The target is a BON domain-containing protein from the Rhizobium/Agrobacterium group.

Target sequence: MLGFPAFTGHDEPGRQGHSDAATRASVESALHAAADIEAGEITVSISGSYVILEGFVRRRADVERAIEIAEGVVGRGYVRGRLLRR

Starting nanobody, numbered sequentially: QVQLQESGGGLVQAGGSLRLSCAASGTISGISTAGWYRQAPGKEREFVATIISRGSTDYADSVKGRFTISRDNAKNTVYLQMNSLKPEDTAVYYCAVIDVNTEYTVGDNDYWGQGTQVTVSS

All structures and binding effects here are computed, not measured.

Mutant T50Y/N101S has higher predicted target affinity than the starting design. In the binder's CDR2, T50 touches only target F56, whereas tyrosine also reaches target G55 and E41 and hydrogen bonds to the E41 backbone. CDR3 position 101 goes from grazing target R82 to no steady contact. The tyrosine's longer reach probably explains the gain, though it is not tested alone. Both mutations are kept.

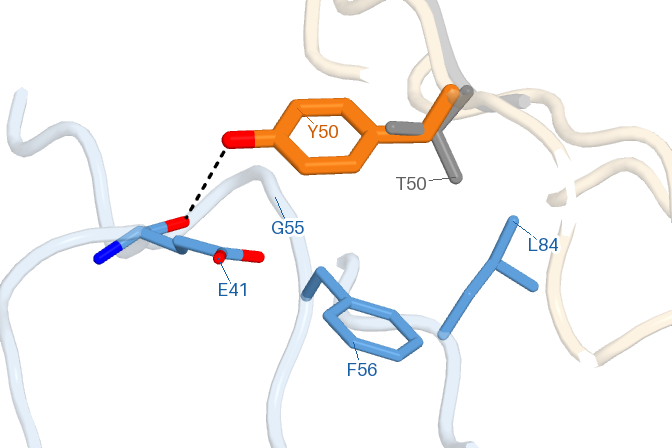
T50Y beside target E41, G55, F56 and L84, with the old side chain gray, the new one orange and the target's residues blue. The close-ups each come from a single predicted structure, whose polar contacts are dashed; a bond that most other predictions lack is treated as absent in the text.

In terms of predicted binding, A96L/I98V/V100P is a large step backward from the best design so far, and the mutant cannot be placed reliably. In CDR3, I98 lies against target R82, L83 and L84, A96 grazes L84, and the V100 backbone hydrogen bonds to R82. Valine shortens the first contact, leucine adds bulk and proline constrains the backbone, so any could disturb the fit. All are dropped.

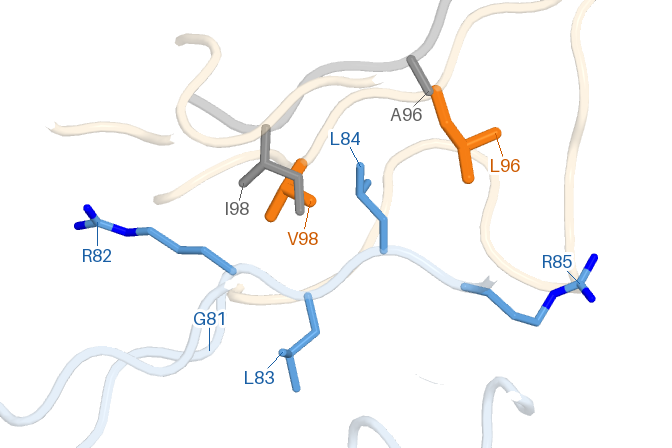
I98V and A96L along target G81 to R85.

S32K/D58Y is predicted to be very detrimental to binding relative to the best design so far, leaves the pose uncertain and is discarded. S32, in CDR1, hydrogen bonds to target E54 and rests against target R82, where lysine may be too long. D58, in CDR2, sits near the like charge of target E41. Tyrosine removes that charge but adds a large ring.

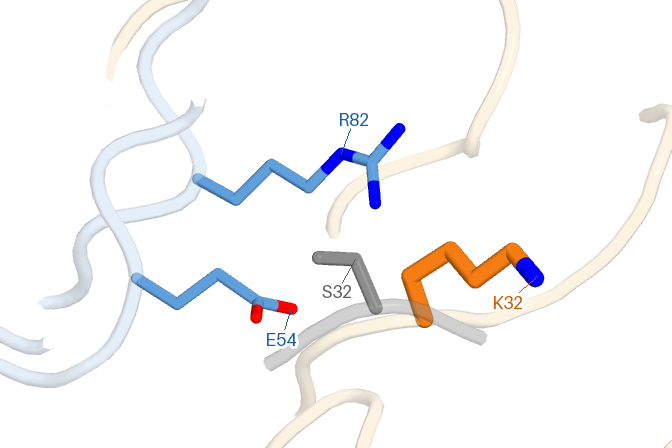
S32K with target E54 and R82.

Mutant I52N/E103D/D110N has lower predicted affinity than the best design so far and is set aside. No dependable pose emerges. The binder's I52, in CDR2, covers target T43 and E54 with a nonpolar surface that asparagine may not replace. In CDR3, E103 contacts target R80 and D110 touches target L84, and the effects of changing them cannot be separated.

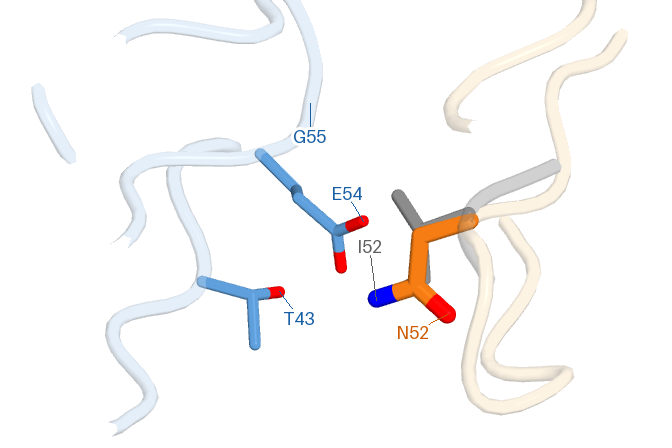
I52N with target T43, E54 and G55.

For predicted binding, S32P/G35D/E103Q falls far behind the best design so far and is dropped, with its docking unresolved. Proline removes the binder hydroxyl that bonds to target E54. Aspartate puts a charge where CDR1's G35 skims the hydrophobic target L84. Either seems more disruptive than glutamine, which keeps the shape of E103 beside target R80.

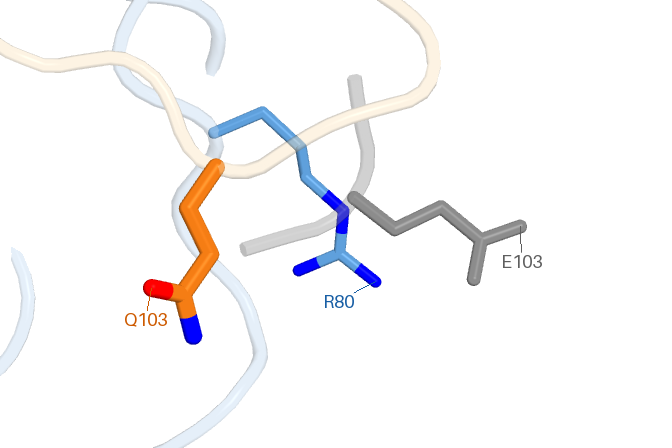
E103Q near target R80, with the mutant laid onto the earlier pose.

T33Y/I52T/T102D/D110F is expected to harm binding severely relative to the best design so far, has no trustworthy pose and is not kept. T33, in CDR1, fits against target G55 and L84 and hydrogen bonds to the backbone of target G55 and R82. Tyrosine probably cannot fit the same space. The mutant also shrinks binder I52 and alters the CDR3 residues touching target R82 and L84.

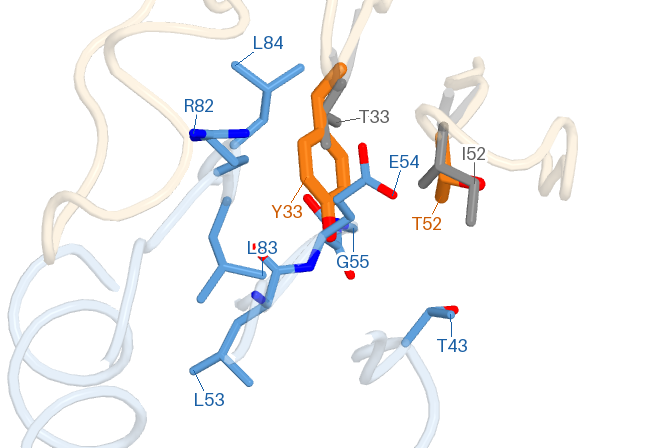
T33Y and I52T near target T43, E54, G55, R82 and L84, overlaid on the earlier pose.

Mutant S32T/Y50A/D108A has lower modelled affinity than the best design so far and is rejected. Binder T32 still touches target R82 but loses the bond to E54, and A50 retains only target F56. In CDR3, A108 gives up the salt bridges to target R60 and R85. The pose shifts, costing binder T33 its backbone partners. New contacts, including a salt bridge from binder D58 to target R86, apparently do not compensate.

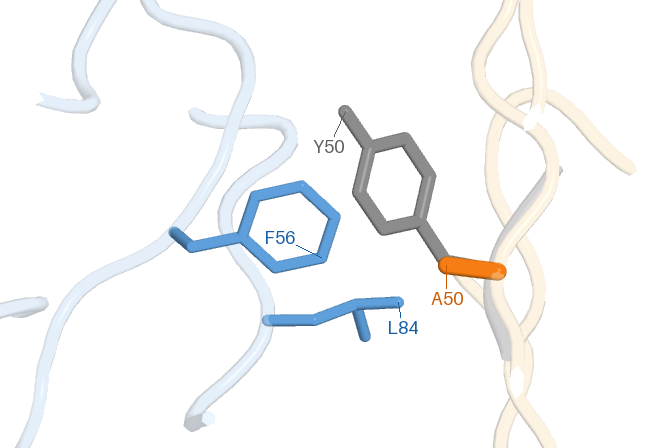
Y50A with target F56 and L84, the old binder laid onto the new pose.

In predicted binding, A34M/D108Y is a major setback from the best design so far and is discarded. Its placement is uncertain. Like alanine, tyrosine at binder position 108 cannot form salt bridges with target R60 and R85. Methionine may also crowd CDR1, where A34 only brushes target L84.

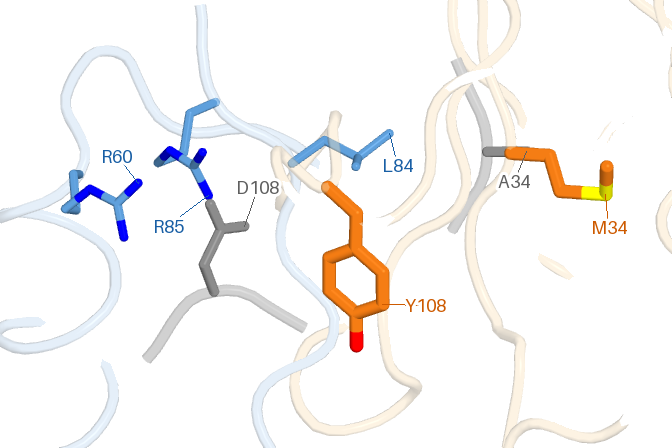
D108Y and A34M near target R60, L84 and R85, overlaid on the earlier pose.

T33R/I98P/T102S/E103K is predicted to be strongly detrimental relative to the best design so far, yields no reliable complex and is dropped. Arginine is much larger than the closely fitted binder T33, and proline at 98 may distort CDR3 along target R82 to L84. These are plausible causes, although the changes to binder T102 and E103, which contact target R82 and R80 respectively, could contribute.

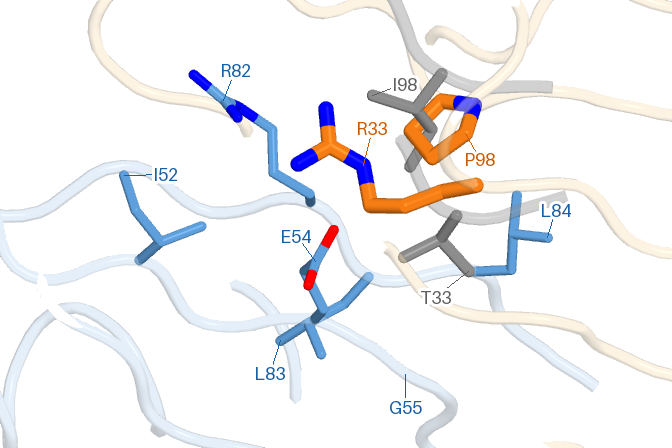
T33R and I98P near target E54, G55 and R82 to L84, overlaid on the earlier pose.

Mutant D58S/G107P has higher predicted affinity than the best design so far. Binder D58 faces the negative charge of target E41, and serine replaces that likely repulsion with a hydrogen bond. In CDR3, G107 grazes target R60 and E64, while proline grazes R85. The serine offers the clearer explanation, though proline may help by stiffening the loop. Both carry forward.

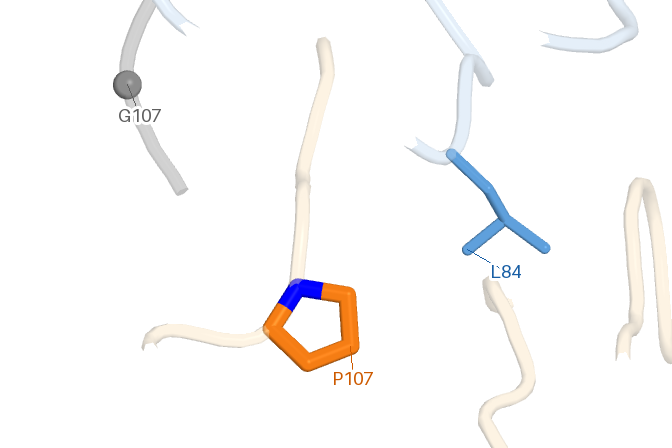
G107P with target L84, the old binder laid onto the new pose.

In terms of computed binding, S32R/T33D/G35T/V106T is a long step back from the best design so far and is not retained. The pose is again unresolved. CDR1 gains a bulky arginine beside target R82, an aspartate near target E54 and a side chain close to target L84, any of which may be unwelcome. Threonine also adds polarity where CDR3's V106 leans on target V63 and R85.

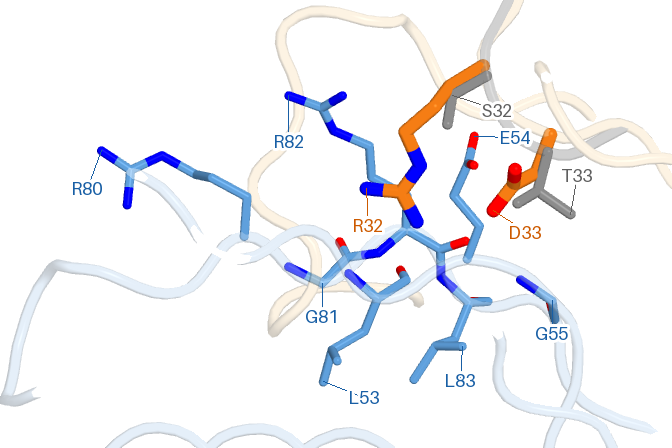
T33D and S32R near target E54, G55 and R82, overlaid on the earlier pose.

Y50T/S56R/S58D/P107G is expected to weaken binding relative to the best design so far and is dropped. Binder T50 keeps target F56 but loses G55 and E41, and D58 trades a hydrogen bond to E41 for a like charge. CDR2's R56 only skims target T43, and G107 skims target R60. The loss fits the idea that the earlier gains come from the contacts around target E41.

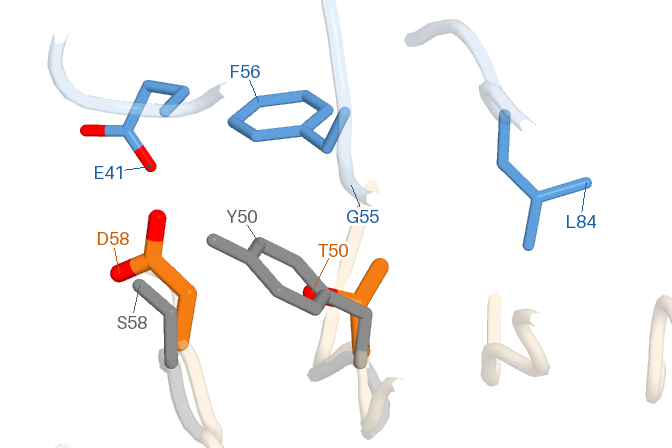
Y50T and S58D with target E41, G55, F56 and L84.

Mutant S53G/Y104Q has much lower predicted affinity than the best design so far and is discarded. In CDR2, glycine keeps the backbone hydrogen bond to target E54 but loses the one from the serine hydroxyl. In CDR3, Q104 still touches target I67, without an aromatic ring. Binder T33 also loses target G55, and framework Y37 packs less against target R85, suggesting that the damage spreads beyond the mutated sites.

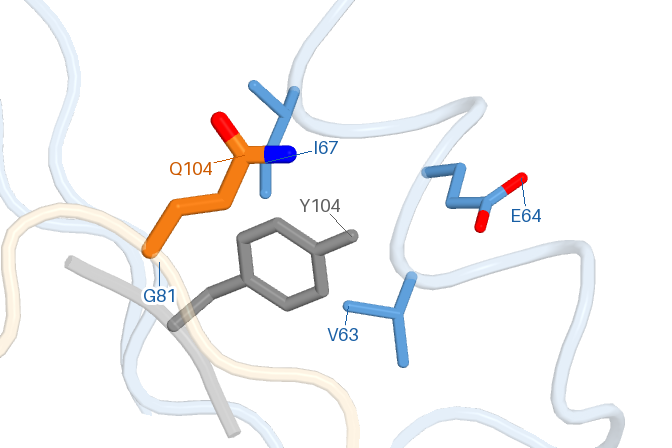
Y104Q with target V63, E64, I67 and G81.

For modelled binding, S32P/E103S/T105M/V106T is far worse than the best design so far, cannot be docked with confidence and is set aside. Binder E103 and T105 make only glancing contact around target R80 and G81. The likelier causes are proline, which removes the S32 bond to target E54, and threonine, which puts a hydroxyl where V106 meets target V63.

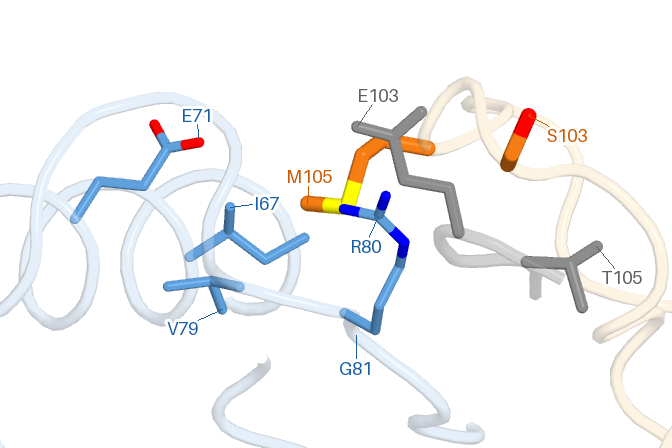
T105M and E103S near target I67, E71, R80 and G81, overlaid on the earlier pose.

I98H/T105E/P107D is predicted to benefit binding relative to the best design so far. Binder H98 preserves the packing along target R82 to L84 and adds a hydrogen bond to the L83 backbone. E105 and D107 replace marginal contacts with backbone pairing to target G81, and E105 reaches target I67, albeit near the like charge of E71. Binder D99 and S101 gain backbone bonds to target R82 as V100 loses its own. CDR3 seems to resettle along this strand, and all three mutations are kept.

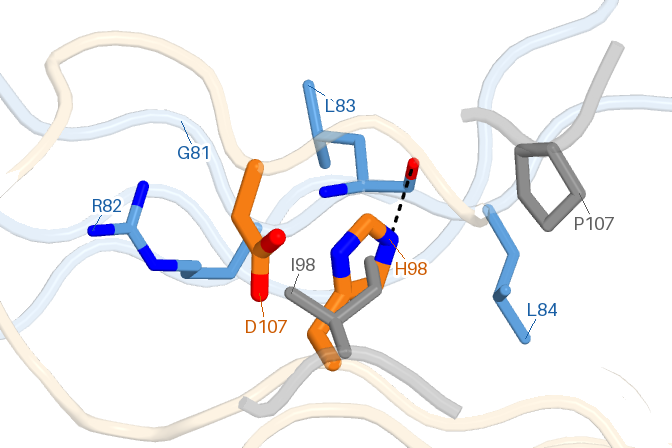
I98H and P107D along target G81 to L84.

Mutant S56R/S58A/E103R/D110P has higher computed affinity than the best design so far. Binder S56 has no steady contact, whereas arginine now hydrogen bonds to target T43. P110 rests against target L84, which D110 no longer holds. A58 gives up the bond to target E41 but stays uncharged, and R103 hardly touches the target. Binder T33 gains a backbone bond to target E54, while E105 leaves I67. The added contacts may outweigh the losses, and all four mutations carry forward.

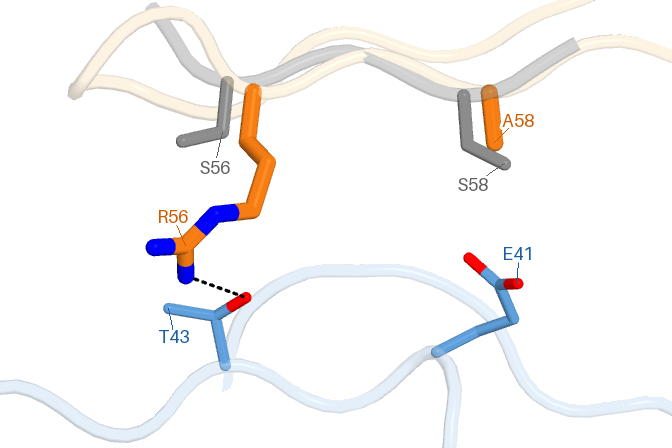
S56R and S58A with target E41 and T43.

In terms of predicted binding, A34W/R56T is a large step backward from the best design so far and is dropped. Binder T56 loses the bond to target T43, and W34, like alanine, only brushes target L84. The pose shifts: binder S29 and I31 gain contacts, but S32 loses target E54 and R82, and T33 its bond to E54. Since earlier designs manage without R56, tryptophan displacing CDR1 is the likelier cause.

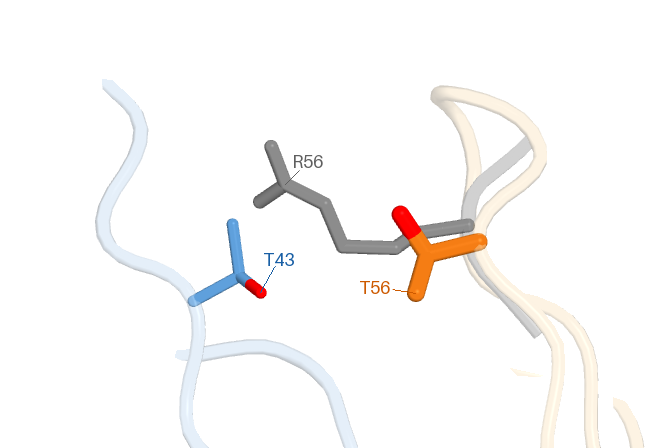
R56T with target T43.

The best design overall is the S56R/S58A/E103R/D110P mutant. It has a confidently modelled interface and is predicted to bind far better than the start, from which it differs by T50Y, S56R, D58A, I98H, N101S, E103R, T105E, G107D and D110P.

Final sequence: QVQLQESGGGLVQAGGSLRLSCAASGTISGISTAGWYRQAPGKEREFVAYIISRGRTAYADSVKGRFTISRDNAKNTVYLQMNSLKPEDTAVYYCAVHDVSTRYEVDDNPYWGQGTQVTVSS

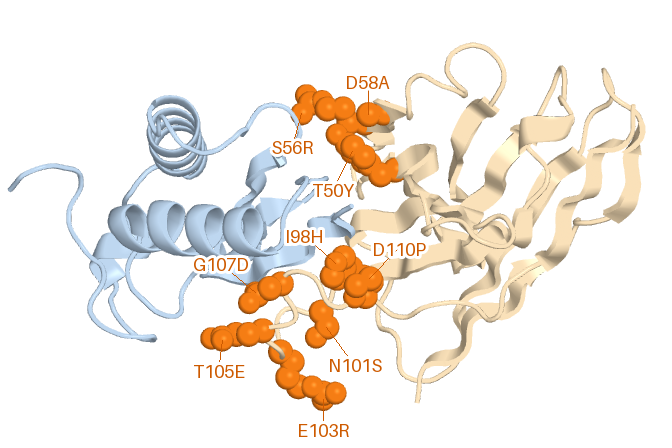
The final complex, with the target pale blue, the binder pale orange and side chains that differ from the start as orange spheres.

The predictions favor a binder that grips two stretches of the target, E54 to F56 and R80 to R85, though grouped mutations leave each position's contribution an inference. Small hydroxyl side chains at binder positions 32, 33 and 53 supply hydrogen bonds to target E54 and the nearby backbone. The binder's Y50 spans target E41, G55 and F56, its I52 covers target T43 and E54, and its R56 reaches T43. Framework F47 and Y37 support target F56 and L84 to R85, respectively. A small, neutral residue suits binder position 58, beside target E41.

In CDR3, the predictions favor histidine at 98 for both packing and hydrogen bonding, proline at 110 against target L84, and a loop whose backbone can bond to target R80 and R82. They disfavor bulk at binder positions 32 to 35, proline at 32 or 98, a negative charge at 58, shortening Y50 or I52, and removing the S53 hydroxyl or the D108 charge.